The target is dihydrofolate reductase from Actinomycetes.

Target sequence: MNVGLIWAQTPDGVIGAGNAIPWRLPEDMAHFKATTLGHPVVMGRKTWDSLPPRFRPLSGRRNIVVTRDARWEAEGAERAGSVSQALEIAARSTEALDIAARSTEPTATVWVIGGGEIYRAALPHATTLSVTEVDTTVPGDTHAPTPGPQWQPAEDRGWATSATGLRYRIRTYTRPAAPRP

Starting nanobody, the binder (both chains numbered sequentially): EVQLVESGGGLVQPGGSLRLSCAASGFTISSGFMAWFRQAPGKEREGVSGIIPLVGITYYADSVKGRFTISSDNAKNTVYLQMNSLRPEDTAVYYCARGNGFFYPNLEPEYFDYWGKGTLVTVSS

Predicted complex (target, then binder):
């Protein structure tokens, strides 16, 4: 089971403002869907709450929500008490029974989709990052984690111009899985 | 409990102005995406304007750009819509709504989970 993190950020690392993404980038929304569809997704409670009602849960994906509130439950979500537990839950095979058509992809990956605290807790477990750089400056209250130098570029689509006029670049970073206790 | 209470509607002549207010309770507006919608008789509810109150970033439907201004007073937990140069086609019930911004800010009604009861704006022709 590979652990991947996916996010979009400004050059100064902003990923959100008040539980909202402060830019319009439909191409990144399409990238998010293409990357995560058919895979388990792990998110914090605030990120779950920020999903629009028609997208809560995100269809075609197991939705795993990290919260310390042991009594929390929501239709379409699996609760975890920590990021480590969420990754354990994601690694438990639903065998293909629940997501068979979506889970025929060659590499099993769980995607961590936010927010900032959850990314930071998940980063030590990750071997893949999908990072969209958005060439804009906006104020924000949530920032991306800072990956260390062990993260190497594996795919770079180059700079492109969105239909909204924003310039953006989607890059994939990888690192070897560390032998850890 | 989340509540949104609109006020400031009324009758105005074409070319006139109105300022709508939306007082929020049960949550802090700076933690989300706030919007105004409107619904004219026999039409579907449509997005008018939105704001991310924490950072002051605003959005407008093409039909109202340059005429309407959305703003917020975070200390009062209130969102405003200043409507200038009003036209008869602006006649509608105006609703305040709280939305979700995980993907990106959007003025589609299905992206909003809480709604006020609305305030009527009539622009007489």
């Amino acid at each position: 089971m590979n652990v991947g993190l996916i996010w979009a950020q400004t050059p100064d690392g902003v990923i959100g403002a008040g539980n909202a993404i402060p830019w319009r980038l439909p191409e990144d929304m399409a990238h998010f869907k293409a990357t995560t569809l058919g895979h388990p997704v792990v998110m914090g409670r605030k990120t779950w709450d920020s999903l629009p009602p028609r997208f809560r849960p995100l269809s075609g994906r197991r939705n795993i929500v990290v919260t310390r509130d042991a009594r929390w439950e929501a239709e379409g979500a699996e609760r975890a008490g920590s990021v480590s537990q969420a990754l354990e839950i994601a690694a438990r095979s639903t065998e293909a029974l629940d997501i068979a058509a979506r889970s025929t992809e060659p590499t099993a990956t769980v995607w961590v989709i936010g927010g900032g605290e959850i990314y930071r807790a998940a980063l030590p477990h990750a071997t893949t990052l999908s990072v969209t750089e958005v060439d804009t400056t906006v104020p924000g209250d949530t920032h991306a984690p800072t990956p260390g130098p062990q993260w190497q570029p594996a795919e770079d689509r180059g700079w492109a111009t969105s239909a909204t006029g924003l310039r953006y670049r989607i890059r994939t970073y990888t690192r070897p899985a560390a032998p850890r206790p | 409990e989340v509540q949104l209470v609109e006020s400031g509607g009324g009758l105005v002549q074409p070319g006139g102005s109105l300022r709508l207010s939306c007082a929020a309770s049960g949550f802090t507006i700076s933690s989300g995406f706030m919007a105004w919608f409107r619904q004219a008789p026999g039409k579907e509810r449509e997005g008018v304007s939105g704001i991310i109150p924490l950072v002051g970033i605003t959005y407008y439907a093409d039909s109202v750009k340059g005429r309407f201004t959305i703003s917020s007073d975070n200390a009062k937990n209130t969102v405003y819509l200043q409507m200038n140069s009003l036209r008869p086609e602006d006649t509608a019930v105006y609703y305040c709504a709280r939305g979700n911004g995980f993907f990106y800010p959007n003025l589609e009604p299905e992206y909003f989970d809480y709604w006020g009861k609305g305030t009527l704006v009539t622009v007489s022709s």

All structures and effects described here were predicted by computation, and none was measured.

The first mutant changed S to T at binder positions 30 and 31, in CDR1. Honestly, it looked like an improvement in predicted binding. Position 30 still only grazed target G18, and position 31 kept its hydrogen bond to the backbone of target N19. Threonine retains serine's hydroxyl and adds a methyl group, but the contacts did not explain the gain. This mutant became the reference, the design to beat.

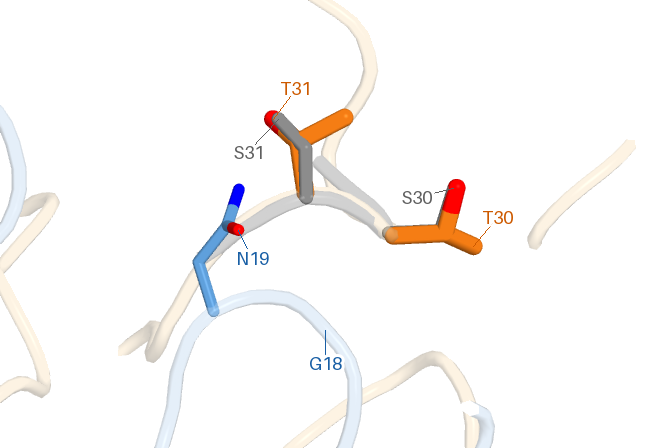
S to T at binder positions 30 and 31 near target G18 and N19, with old side chains gray, new ones orange and target residues blue. The close-ups each come from a single predicted structure, whose polar contacts are dashed; the text counts only contacts that most of the models share.

For L to K at position 54 in CDR2, with P to L at 105 in CDR3, predicted affinity was lower than the reference's. Binder L54 had packed against target A17, G18 and D141; lysine lost A17 but formed a salt bridge with D141. Binder P105 had only brushed target I21, W23 and R24, whereas leucine packed on W23 and made backbone hydrogen bonds with I21 and W23. Binder Y59 also reached target R24. These new contacts did not account for the decline, and both substitutions were dropped.

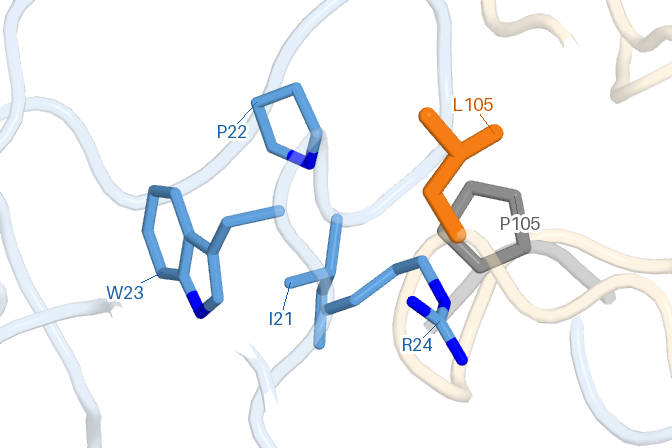
P to L at binder position 105, with target I21, P22, W23 and R24.

The predicted consequence of G to A at position 32, L to G at 54, P to T at 105 and N to Y at 106 was greatly weakened binding. The complex could not be modelled reliably. In the reference, binder G32 made a backbone hydrogen bond with target G18 and binder L54 packed beside it, while positions 105 and 106 touched little or nothing. Crowding at 32 or lost packing at 54 may have contributed, but neither was isolated. The reference stayed.

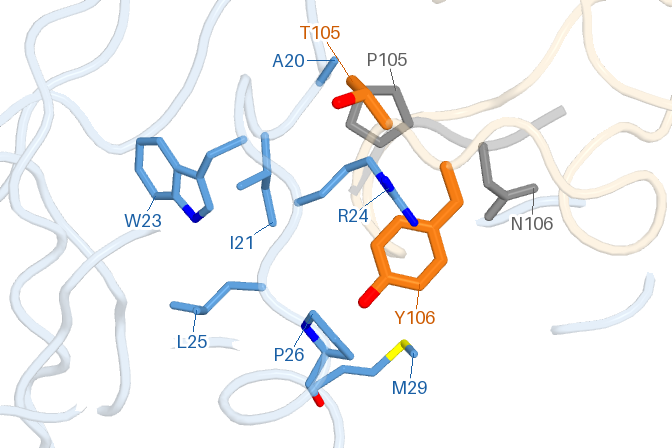
P to T at binder position 105 and N to Y at 106, with target I21, W23, R24 and M29.

With I to N at position 57, P to V at 105, Y to R at 111 and D to R at 113, predicted binding came out far weaker, with no dependable pose. Binder Y111 had packed on target P52 and F55, while the other three made only glancing contacts. Losing that ring and placing two arginines near a target loop that carries R54 and R56 were plausible causes. None of the four was kept.

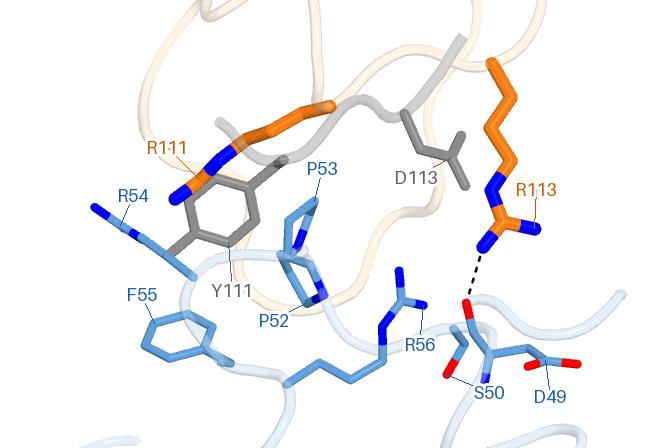
Y to R at binder position 111 and D to R at 113, with target P52, P53, R54, F55 and R56.

The computed verdict on L to E at position 54 alone was that it weakened binding severely. No convincing complex remained. The leucine had rested on target A17, G18 and D141, so glutamate probably put one negative charge against another. Lysine here had paired with D141, which fitted that reading. Leucine was retained.

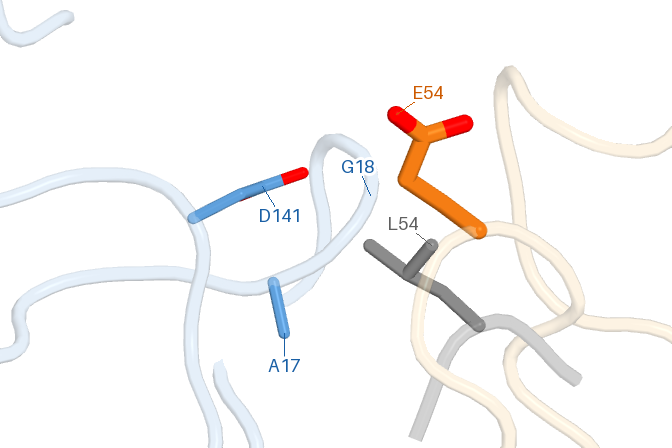
L to E at binder position 54, with target A17, G18 and D141.

The mutant with Y to G at position 104, in CDR3, looked like a step forward in the predictions. The tyrosine had packed on target R24, L25, P26 and M29, whereas glycine only skimmed I21 and W23. However, neighbouring binder P105 now settled against target W23 and R24, although binder T31 lost its hydrogen bond to target N19. Removing the ring, or freeing the backbone, may have let the loop seat better. A side chain with many contacts had proved dispensable, and this mutant became the reference.

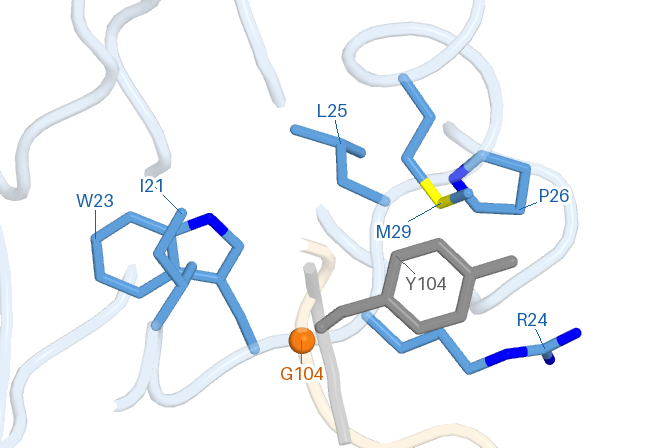
Y to G at binder position 104, with target I21, W23, R24, L25, P26 and M29.

For L to R at position 54 with P to L at 105, predicted affinity was similar to the reference's. Arginine formed a salt bridge with target D141 and packed on G18 in place of A17. Leucine traded target R24 for P22, stayed on W23 and added a backbone hydrogen bond to it, which proline, lacking an amide hydrogen, cannot donate.

Elsewhere, binder T31 regained target N19 and binder I57 shifted from target V138 to P139, but binder G32 lost its bond to target G18 and binder V55 left P139. Gains and losses may have cancelled, and the reference stood.

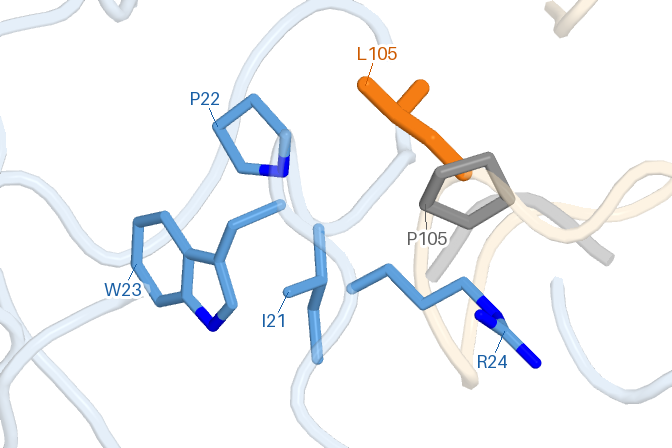
P to L at binder position 105, with target I21, P22, W23 and R24.

The modelled consequence of I to V at position 57, in CDR2, was essentially preserved binding. Isoleucine had packed on target V138, and valine, one carbon smaller, packed on the adjacent P139. This nonpolar patch seemed to accept either branched side chain. Isoleucine stayed.

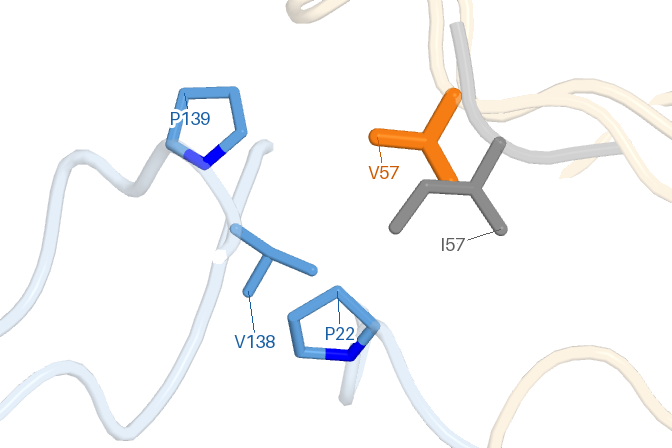
I to V at binder position 57, with target P22, V138 and P139.

With I to F at position 52 in CDR2 and F to Y at 103 in CDR3, predicted binding came out weaker than for the reference. Phenylalanine at 52 kept target P22 and added A20. Tyrosine at 103 touched the same target residues as before: M29, P52 and F55. The extra bulk at 52 may have fitted poorly, or the hydroxyl at 103 may have been unwelcome in nonpolar surroundings. Neither was carried forward.

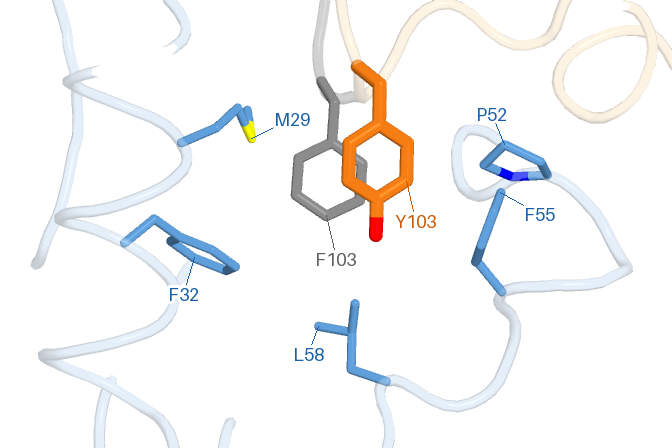
F to Y at binder position 103, with target M29, F32, P52, F55 and L58.

The prediction for N to I at position 106 and L to I at 107, both in CDR3, was that they strengthened binding. Neither original residue had a consistent target contact. Binder I106 now packed on target M29, a natural hydrophobic partner, while I107 still made no lasting contact. The new packing offered an explanation, although an effect of 107 on loop shape could not be excluded. The pair entered the reference.

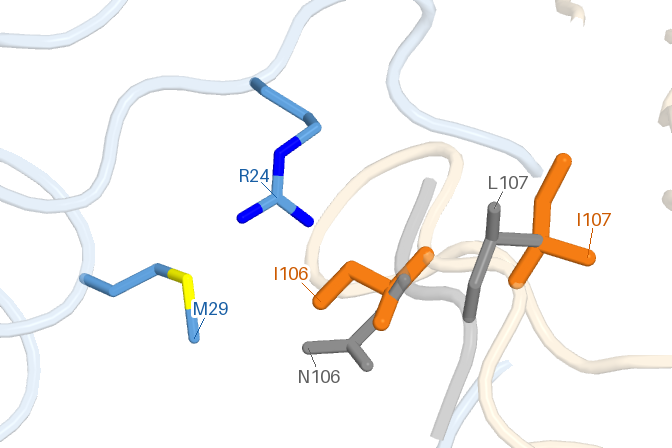
N to I at binder position 106 and L to I at 107, with target R24 and M29.

Honestly, V to E at position 55, in CDR2, looked like a large step backward in predicted binding. No trustworthy pose emerged. Valine had packed on target A17 and P139, so glutamate probably brought a charge onto a nonpolar surface, with the acidic target D141 close by. Valine was retained.

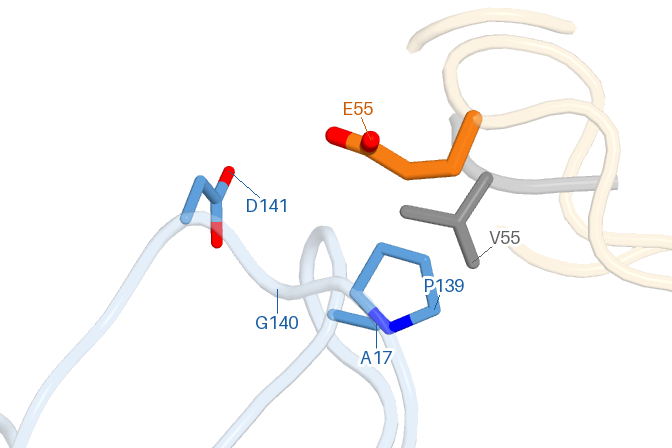
V to E at binder position 55, with target A17, P139, G140 and D141.

When I to V at position 57 was tried on the updated reference, predicted affinity was again similar. Isoleucine had touched both target V138 and P139, and valine kept only P139, while binder F103 gained target F32. The extra carbon seemed to matter little, and the reference was unchanged.

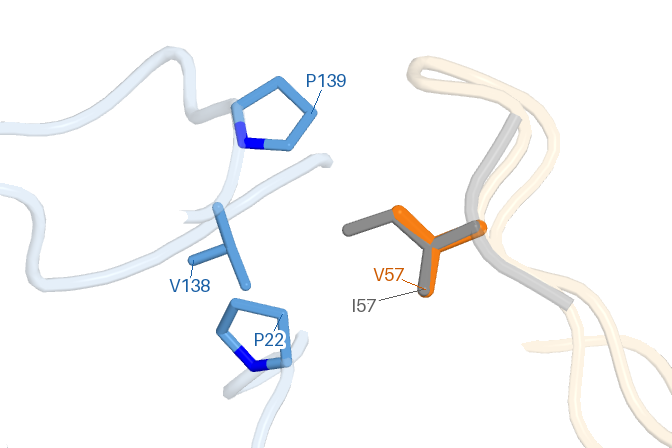
I to V at binder position 57, with target P22, V138 and P139.

The predicted consequence of F to Y at position 33 in CDR1, L to R at 54, V to F at 55 and P to L at 105 was strengthened binding. Position 33 had no stable target contact before or after. Binder R54 replaced packing on target G18 and D141 with a salt bridge to D141. Binder F55 covered target A17, G18, P139, G140 and D141, where valine had reached only A17 and P139. Binder L105 again exchanged target R24 for a backbone hydrogen bond with W23.

Target R24 gained packing from binder Y59 and a salt bridge from binder E108, and binder F102 reached target I113. Binder I52 lost target A17, I57 lost target V138, and Y59 lost a hydrogen bond to target P22. The substitutions at 54 and 105 had been neutral as a pair on an earlier reference, so the broad ring at 55 was an attractive explanation, though not an isolated one. All four were carried forward.

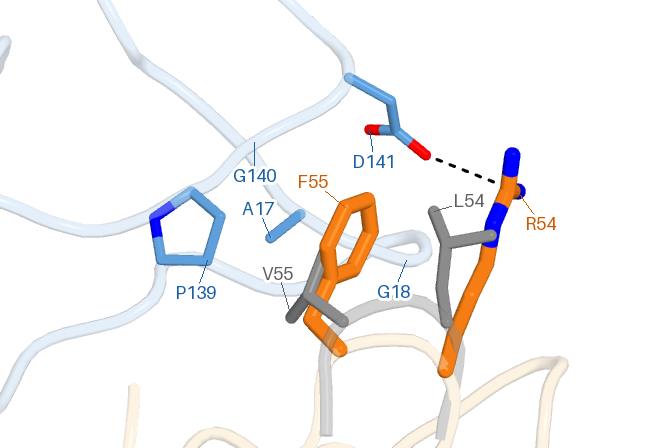
V to F at binder position 55 and L to R at 54, with target A17, G18, P139, G140 and D141.

With F to V at position 55 and G to F at 101 in CDR3, predicted binding came out much weaker, and the binder could not be placed with confidence. Returning to valine gave up the ring that had spanned target A17, G18 and P139 to D141, but earlier references had tolerated valine. Suspicion therefore fell more on binder position 101, where glycine had made a backbone hydrogen bond with target I21 and a ring may not have fitted. The reference stayed.

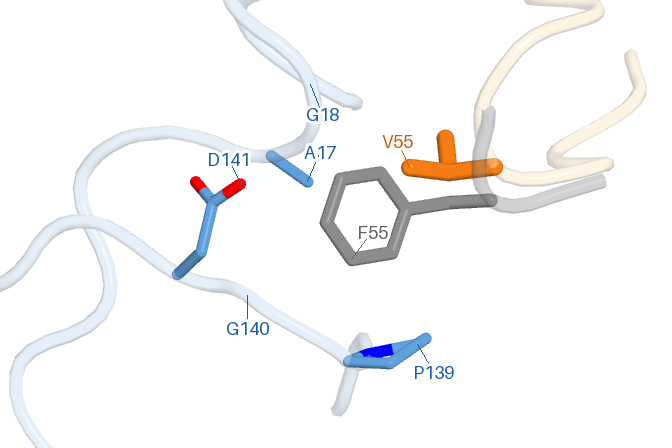
F to V at binder position 55, with target A17, G18, P139, G140 and D141.

The computed verdict on N to Q at position 100, F to L at 102, L to I at 105 and E to T at 108, all in CDR3, was that they greatly weakened binding. Binder Q100 and I105 kept their predecessors' contacts. Binder L102 held target T47, S50 and L51, including the backbone hydrogen bond with S50, but no longer reached F32 or I113. Binder T108 lost the salt bridge with target R24, and binder Y111 left target M29. A less well filled hydrophobic pocket and the missing charge pair were both likely contributors. The set was discarded.

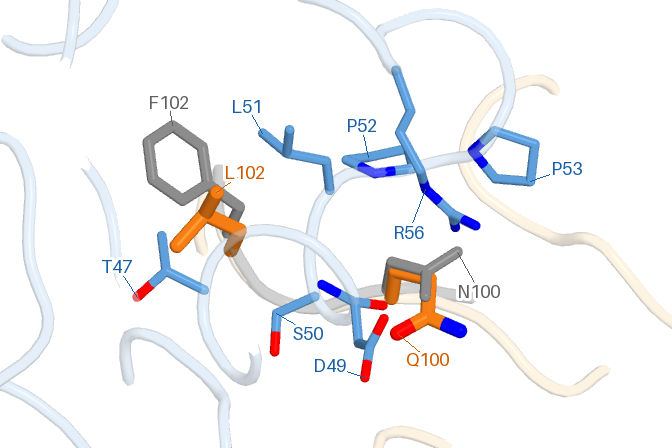
F to L at binder position 102 and N to Q at 100, with target T47, S50, L51 and P52.

The best design overall was the reference that had acquired Y33, R54, F55 and L105, on top of T30, T31, G104, I106 and I107. Its predicted binding was far better than that of the starting nanobody, and its interface was modelled with confidence.

Its sequence was: EVQLVESGGGLVQPGGSLRLSCAASGFTITTGYMAWFRQAPGKEREGVSGIIPRFGITYYADSVKGRFTISSDNAKNTVYLQMNSLRPEDTAVYYCARGNGFFGLIIEPEYFDYWGKGTLVTVSS

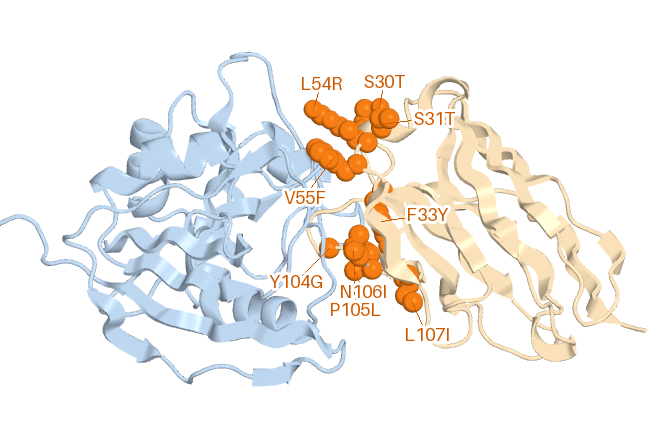
The whole final complex, with the target pale blue, the binder pale orange and side chains that differ from the start as orange spheres.

Taken together, the predictions favored a CDR3 anchored by aromatic side chains: binder F102 among target F32, T47, L51 and I113, and binder F103 and Y111 against target M29, P52 and F55. Glycine suited binder position 101, whose backbone bonded to target I21, and outperformed tyrosine at 104. The best design also used binder L105 on target P22 and W23, and an acidic residue at 108 opposite target R24, though neither was tested alone.

In CDR2, the predictions favored a hydrophobic residue at 55, with phenylalanine in the best design, leucine or arginine at 54 beside target D141, and either isoleucine or valine at 57. The clearest thing to avoid was glutamate at binder position 54 or 55. Combinations that enlarged G32, G101 or I52, or replaced the CDR3 aromatics at 102, 103 or 111, also fared poorly in the predictions, although the blame could not be assigned to single substitutions.